# Minibinder variants against archaeal ribosomal protein eL18

The target is the large ribosomal subunit protein eL18 from Archaea.

Target sequence: MERSVKSGPTDPNTRALINALRKTSAKHNVGIWKRVAELIARPARQRATVNIGKINRYTSAGDIIVVPGKVLGSGNLSHKVTVAALNASASARTVIVGAGGSLISIDELLTQVPKGKGVTIIV

Starting binder sequence: SPNLREFERLSRKYSGKIDRAARRVADRAGLSPEQKREFMRAIKKAKEDAVRSFRRNGLDLDPREVMKHSLINMKDFMKNLVKLIKRQ

Predicted starting complex, target first:
């Protein structure tokens, strides 16, 4: 019997996050975390990059979002948003904090909202 | 944290300016006294949210830059909040 070797993210922290997302998706029978895991499993250079301006246009005050990639600081944010991401530039963090929002890890978001209720993926 | 102390100082420094701008927005929109109280409570909460967010996520950021964006955000927040309150 022959098995192909699959390559994926080499970073242990990213692999652990992907595993946690898949387990939580299966545990609660929700698709959102499986989809986030798929988007994160891409090579780092192919992951989402999202500007603050896009977040501002696609969210309302108090919204919770996940970016399966990096957030960049181009644009303004007119309301607080809880943003979970793999990474955020210093300028993006500055804008999010200035709006009174929260920037958290995706692992933290997974723990807080394991069923994914109210969470929107932005790519 | 020196950055937190500076952000708190800036927050206090600009608090009066924010409140005066908020009252001008509320008056211009014709809010009733009850609506104005609701509006001003939300402005106070927004100021508190910015400090809380800085404490949680901003300790390594430049407090002057964070305050600059907070002031820009506050202006847009006021306009949007007036629309929301009048819709009630």
């Amino acid at each position: 019997m022959e098995r192909s070797v699959k390559s994926g993210p080499t970073d242990p922290n990213t692999r652990a996050l992907i595993n946690a997302l898949r387990k939580t998706s299966a545990k609660h029978n929700v698709g959102i975390w499986k989809r986030v895991a798929e988007l994160i499993a891409r090579p780092a250079r192919q992951r989402a990059t999202v500007n603050i301006g896009k977040i501002n246009r696609y969210t309302s005050a108090g919204d919770i979002i996940v970016v399966p990639g990096k957030v960049l600081g181009s644009g303004n944010l007119s309301h607080k948003v809880t943003v979970a991401a793999l990474n955020a530039s210093a300028s993006a963090r500055t804008v999010i904090v200035g709006a009174g929002g929260s920037l958290i890890s995706i692992d933290e978001l997974l723990t807080q909202v394991p069923k994914g209720k109210g969470v929107t993926i932005i790519v | 944290s020196p950055n937190l102390r500076e952000f708190e100082r800036l927050s206090r420094k600009y608090s009066g300016k924010i409140d005066r701008a908020a009252r001008r927005v509320a008056d211009r929109a014709g809010l009733s006294p009850e609506q104005k109280r609701e509006f001003m409570r939300a402005i106070k909460k927004a100021k508190e949210d910015a400090v809380r967010s800085f404490r949680r996520n901003g300790l390594d950021l430049d407090p002057r830059e964070v305050m600059k964006h907070s002031l820009i955000n506050m202006k847009d927040f006021m306009k949007n909040l007036v629309k929301l309150i009048k819709r009630q």

All structures and binding effects described here are computed, and none has been measured.

## 1. K45E and S53D

Each mutant is compared with the parent sequence, the best design so far, and its substitutions carry forward only if it comes out ahead. The first pairs K45E with S53D in helix 2 of the starting binder. Lys45 sits near the target's similarly charged Lys80, while Ser53 rests against target Val97 and Gly100 and hydrogen-bonds to the Gly101 backbone.

The mutant comes out far behind in the prediction, with no reliable placement on the target. Although glutamate should complement target Lys80, aspartate may be costly to bury beside backbone. The two effects cannot be separated.

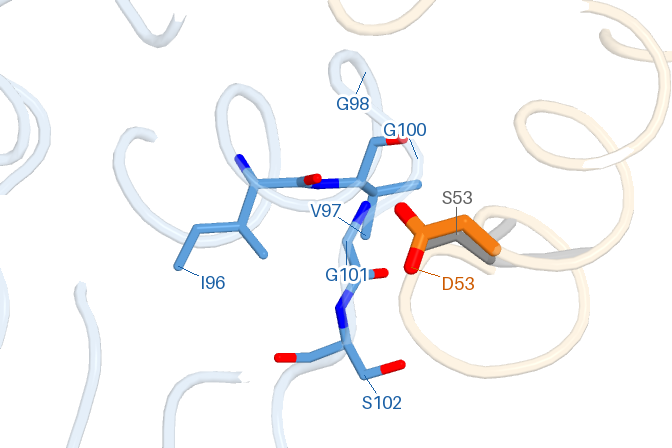
S53D overlaid on the parent's pose near target Val97, Gly100 and Gly101, with the old side chain gray, the new one orange and target residues blue. In every panel, a dashed line is a polar contact in that particular model; the text follows the consensus of the predictions, so the two can differ.

## 2. D49S and L61F

Binder Asp49 forms a salt bridge with target Lys80, and Leu61, in the binder's loop, lies against target Arg93 and Val97.

With D49S and L61F, binding is predicted to be much weaker. No dependable bound arrangement emerges. Serine cannot keep the salt bridge and phenylalanine may crowd the loop, so either could be responsible.

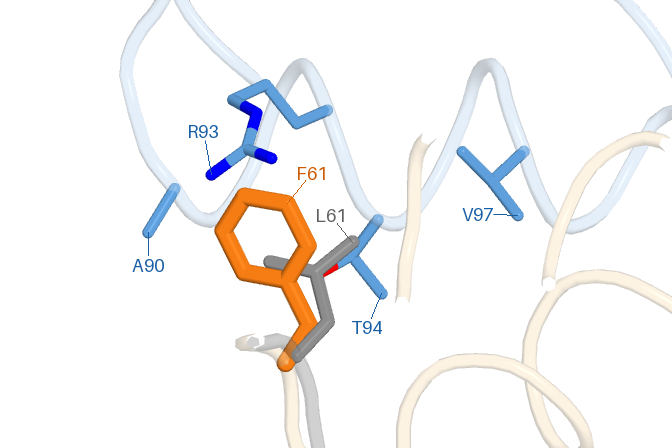
L61F superimposed on the parent's pose, beside target Arg93, Thr94 and Val97.

## 3. F54G and D60N

F54G removes a binder ring that touches target Val97. D60N neutralizes the loop aspartate that pairs with target Arg93.

The prediction puts this mutant far behind and leaves its position uncertain. Lost hydrophobic contact, a helix loosened by glycine and the missing charge are all plausible causes.

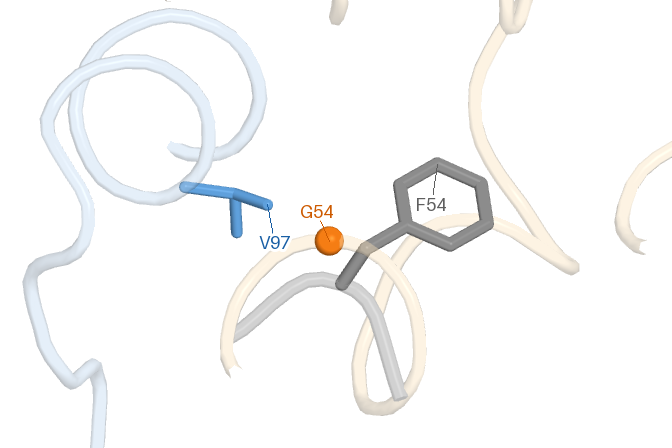
F54G laid onto the parent's pose, next to target Val97.

## 4. D49E and F77W

D49E lengthens the binder's salt-bridge partner for target Lys80. F77W enlarges a helix 3 residue that only grazes target Ser78.

This pair is predicted to bind much more weakly. Yet Glu49 keeps the bridge, and Trp77 settles against target Ser78. Binder Asn73 shifts from target Ser78 and Ala99 to Leu77, suggesting that one or both larger side chains disturb the surrounding fit.

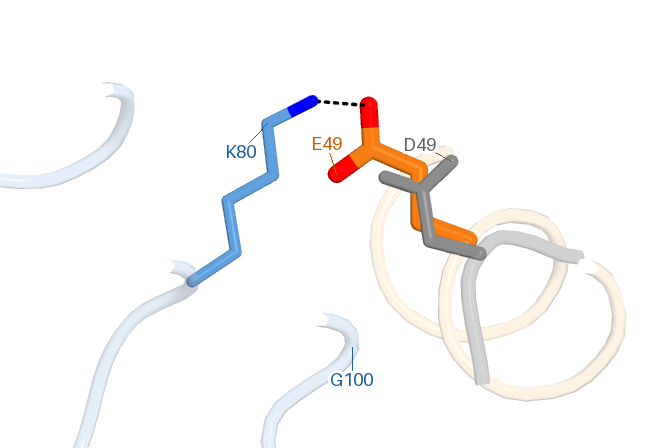
D49E with target Lys80 and Gly100.

## 5. D60V

D60V alone replaces binder Asp60, the partner of target Arg93, with a small, branched hydrophobic residue.

The mutant falls far behind in the prediction and has no well-defined docking position. This isolates position 60 as important, probably because valine cannot pair with arginine's positive charge.

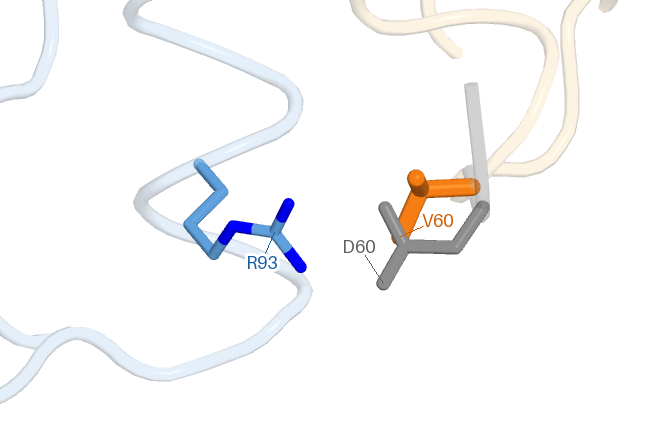
D60V overlaid on the parent's pose, with target Arg93.

## 6. D60M

D60M exchanges the same aspartate, salt-bridged to target Arg93, for a long, flexible, uncharged side chain.

Predicted binding is much weaker. Met60 finds no lasting partner. Binder Asn57 gains packing and a hydrogen bond with target Ser102 but loses its bonds to Arg93 and Leu103, and binder Asp76 leaves target Ser78. The salt bridge may therefore help align the whole loop.

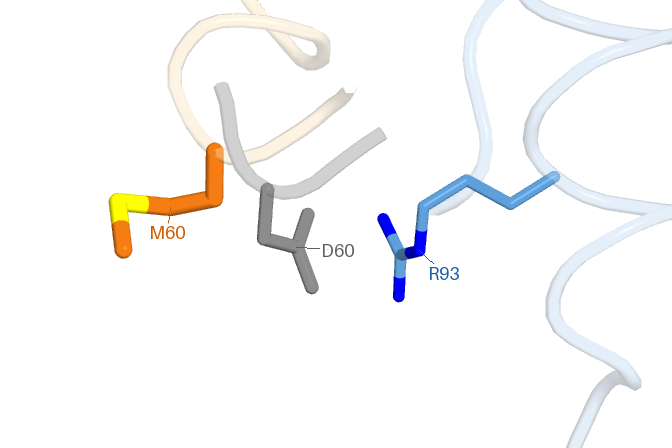
D60M beside target Arg93.

## 7. D60L

D60L puts leucine in place of the aspartate facing target Arg93, roughly keeping its branching while removing its charge.

This mutant also comes out far behind in the prediction. Leu60 makes no stable contact, and binder Asn57 again loses its hydrogen bonds to target Arg93 and Leu103. New contacts, including a hydrogen bond from binder Asn80 to target Ser78, do not compensate. The missing charge seems to be the common problem.

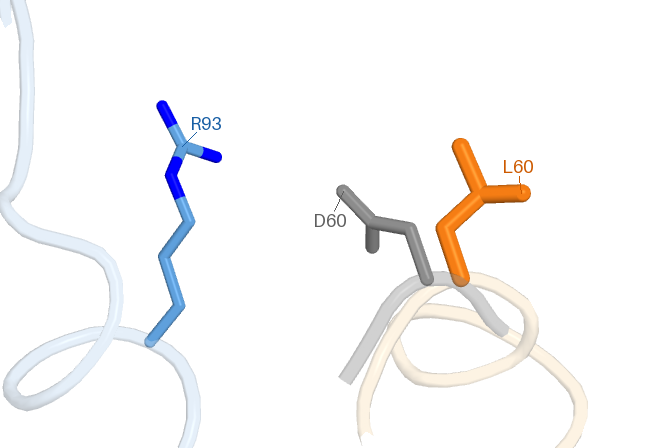
D60L and target Arg93.

## 8. K45L

K45L removes the binder's positive charge from the neighborhood of target Lys80.

The mutant is predicted to bind more weakly. Leu45 has no persistent contact with the target. Relieving repulsion would ordinarily help, and the contacts do not explain this result.

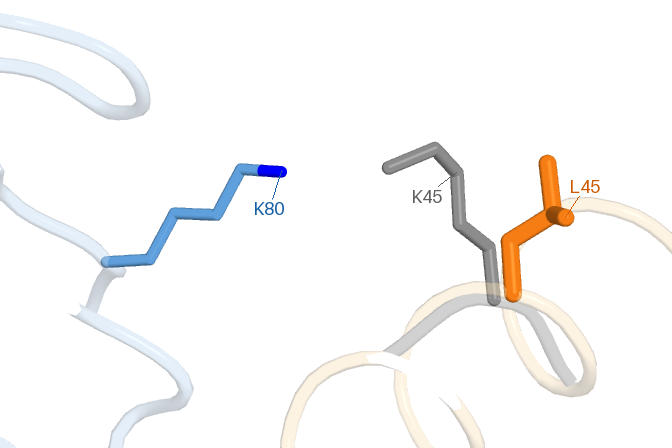
K45L with target Lys80.

## 9. R56K and V66L

Both substitutions are chemically conservative. Binder Arg56 only brushes target Ser102, while Val66 in helix 3 sits against target Thr94 and Val97.

Together, R56K and V66L land far behind in the prediction, without a trustworthy binding geometry. Leucine may be too long for the space valine fills, though a contribution from R56K cannot be excluded.

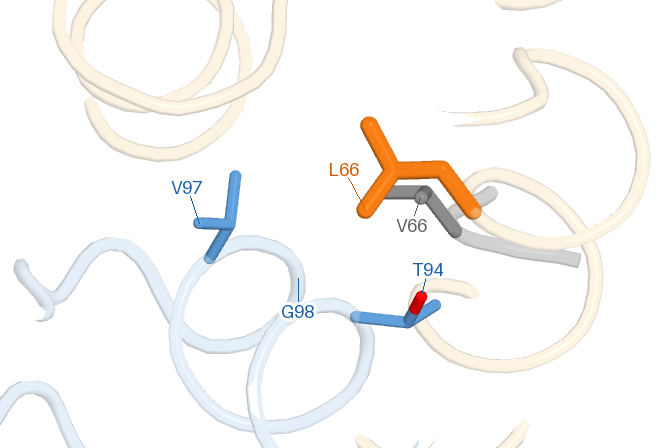
V66L near target Thr94, Val97 and Gly98.

## 10. S53T

S53T adds a methyl group to binder Ser53, which touches target Val97 and Gly100 and hydrogen-bonds to the Gly101 backbone.

Much weaker binding is predicted. Thr53 keeps only the Gly100 contact. Binder Asp49 also loses its salt bridge, and binder Phe54 leaves target Val97. Glycines allow a helix to approach closely, so even one extra methyl may wedge the surfaces apart.

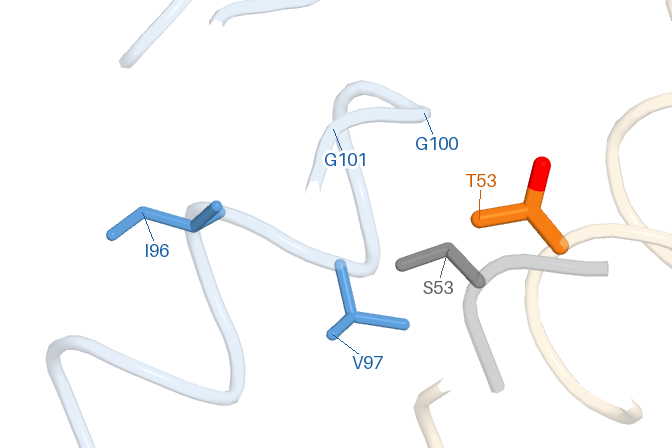
S53T beside target Val97, Gly100 and Gly101.

## 11. L61Q and N73V

L61Q makes the binder's contact with target Arg93 and Val97 polar. N73V makes its contact with target Ser78 and Ala99 nonpolar.

In the prediction the mutant trails far behind, and its placement is unresolved. Glutamine may cover Val97 poorly, and valine is often unfavorable in a helix, but neither substitution is tested alone.

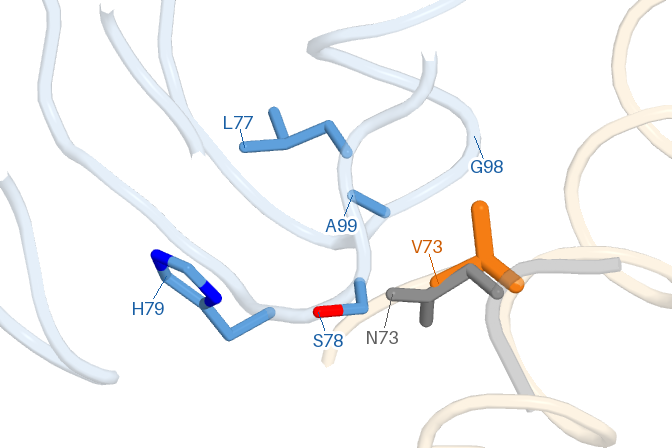
N73V with target Leu77, Ser78 and Ala99.

## 12. D60W and N73K

D60W swaps the binder's partner for target Arg93 for a bulky ring. N73K introduces a charge where asparagine meets target Ser78 and Ala99.

The pair is predicted to bind far more weakly, and no convincing complex is obtained. Losing Asp60 could be enough, judging by the single substitutions there, so the effect of Lys73 remains unknown.

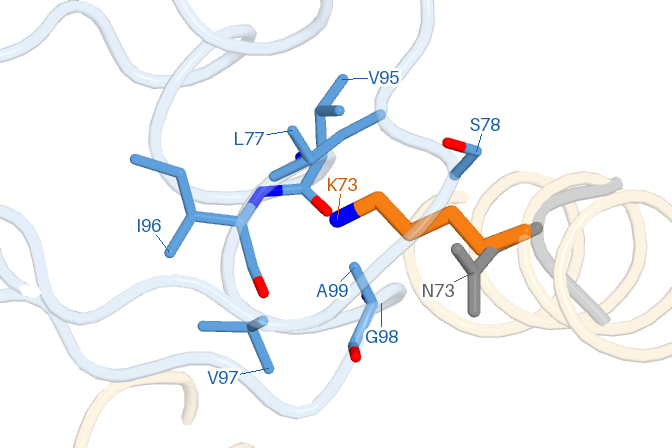
N73K laid onto the parent's pose, near target Leu77, Ser78, Val95 and Ala99.

## 13. K45H and L61V

K45H replaces the binder lysine near target Lys80, and L61V shortens the leucine lying on target Arg93 and Val97.

This mutant finishes far behind in the prediction, with no settled orientation. Valine may not reach as far across the target helix, but K45L shows that replacing Lys45 can carry its own cost.

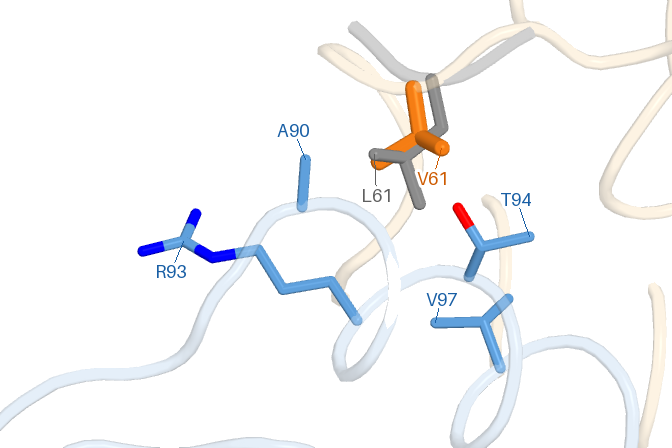
L61V with target Ala90, Arg93, Thr94 and Val97.

## 14. F77R

F77R replaces binder Phe77, which makes only glancing contact with target Ser78, with a long, charged side chain.

The mutant comes out ahead in the prediction and becomes the parent sequence. Arg77 hydrogen-bonds to the backbone of target Ala99, at the end of a helix. Carbonyl groups left exposed at helix ends suit arginine, which probably explains why it helps where the aromatic rings form no such bond.

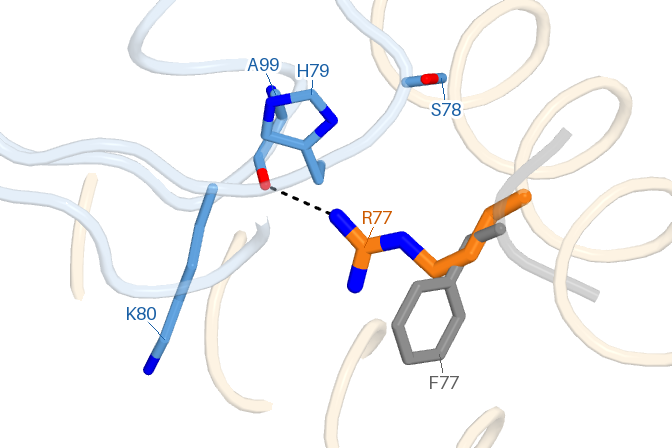
F77R with target Ser78, His79, Lys80 and Ala99.

## 15. A50G and N73M

In the new parent sequence, binder Ala50 lightly touches target Val97, Gly98 and Gly100. Binder Asn73 contacts target Ser78 and Ala99 and hydrogen-bonds to the Leu77 backbone.

With A50G and N73M, the design is predicted to bind more weakly. Gly50 skims only target Gly100, while Met73 lies against target Leu77, Val95 and Ala99 without the hydrogen bond. The new packing may not repay that loss, or glycine may destabilize helix 2.

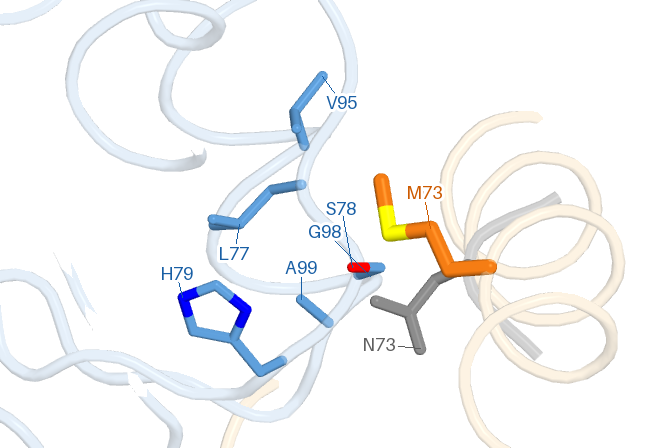
N73M among target Leu77, Ser78, Val95 and Ala99.

## 16. N57M

N57M alters a binder loop residue that makes a backbone hydrogen bond with target Arg93 and also bonds to the backbone of target Leu103.

The prediction is about level, so the substitution is not kept. Met57 retains the Arg93 bond and trades the other for packing against target Val97, Ser102 and Leu103. Better surface coverage seems roughly to offset the lost polar contact.

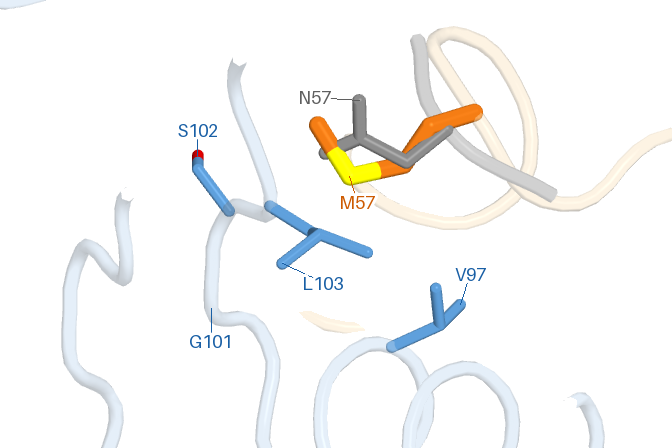
N57M beside target Val97, Ser102 and Leu103.

## 17. N57Q and D76L

N57Q lengthens the binder residue bonded to target Arg93 and Leu103 while keeping its amide. D76L replaces a binder aspartate that scarcely reaches target Ser78.

This mutant is predicted to bind more tightly, and both substitutions join F77R in the parent sequence. Gln57 covers the same residues as methionine, preserves asparagine's hydrogen bonds and also bonds to target Ser102. Binder Leu76 rests on target Asn76 and Ser78, while binder Ile72 and Arg77 gain contacts with target Asn76 and His79, respectively. Glutamine appears to combine reach with polarity, and leucine may extend the interface, but the credit cannot be divided.

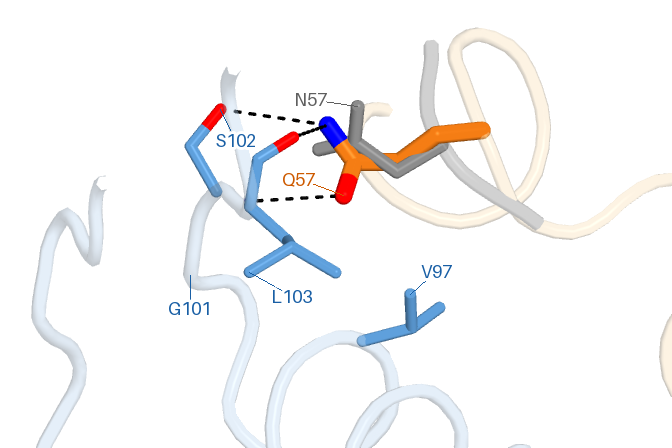
N57Q with target Val97, Gly101, Ser102 and Leu103.

## 18. E65Y and H69L

E65Y and H69L both lie in binder helix 3, where Glu65 just reaches target Thr94 and His69 leans on target Thr94 and Val95.

The mutant drops far behind in the prediction and cannot be placed reliably. Tyrosine may crowd the target helix, or leucine may be a poor match for the surface that histidine's flat ring covers.

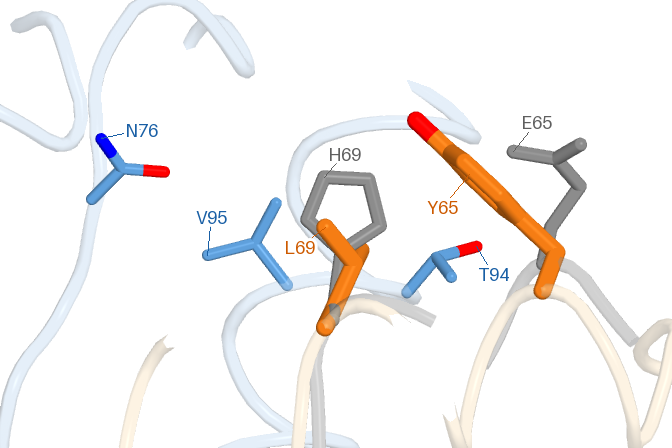
H69L and E65Y near target Asn76, Thr94 and Val95.

## 19. A50F and L61T

A50F enlarges a binder alanine in light contact with target Val97, Gly98 and Gly100. L61T puts a shorter, polar residue where leucine meets target Arg93 and Val97.

Binding is predicted to be much weaker. Phe50 presses against target Val97 and Gly98, and Thr61 touches target Thr94 instead of its former partners. Binder Gln57 and Val66 lose target Val97, and binder Ser70 loses its hydrogen bond to the target's Gly98 backbone. The ring may prop the interface open, although threonine could also contribute.

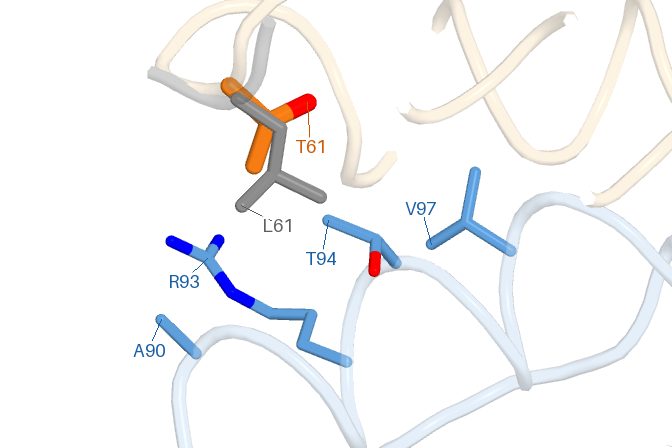
L61T with target Ala90, Arg93, Thr94 and Val97.

## The best design and what the predictions favor

The best design is mutant 17, which carries N57Q, D76L and F77R. It comes out far ahead of the starting binder in the prediction, with a confidently modelled interface.

Final binder sequence: SPNLREFERLSRKYSGKIDRAARRVADRAGLSPEQKREFMRAIKKAKEDAVRSFRRQGLDLDPREVMKHSLINMKLRMKNLVKLIKRQ

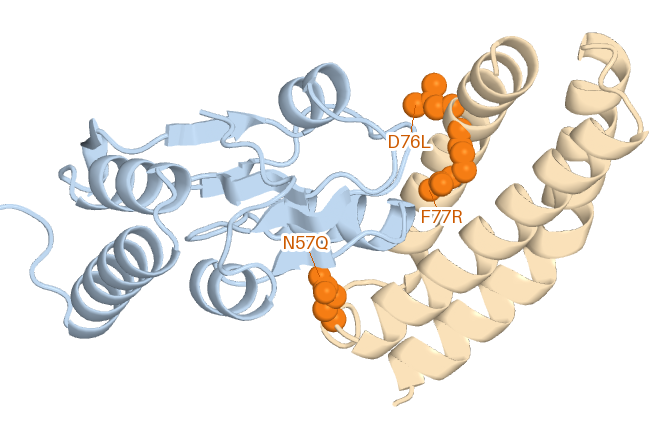
The whole final complex, with the target pale blue, the binder pale orange and side chains that differ from the start as orange spheres.

The predictions favor a close hydrophobic fit around target Val97, supplied by binder Phe54, Leu61 and Val66, with His69 covering the neighboring target Thr94 and Val95. Every mutant altering these binder residues falls far behind, although each carries a second substitution. Small residues appear to suit the target's glycine-rich stretch, where binder Ala50 leaves room and Ser53 and Ser70 hydrogen-bond to the backbone.

Around this center, the favored design pairs binder Asp60 with target Arg93 and binder Asp49 with target Lys80. It offers target backbone groups polar partners through Gln57, Asn73 and Arg77, and places hydrophobic Leu76 against the target loop at Asn76 and Ser78.

The predictions argue most clearly against replacing binder Asp60 with a hydrophobic residue or adding bulk at Ser53. They also favor keeping Lys45 despite the nearby like charge. In general, they favor adding contacts at the edges while avoiding crowding or hollowing out the fit around target Val97.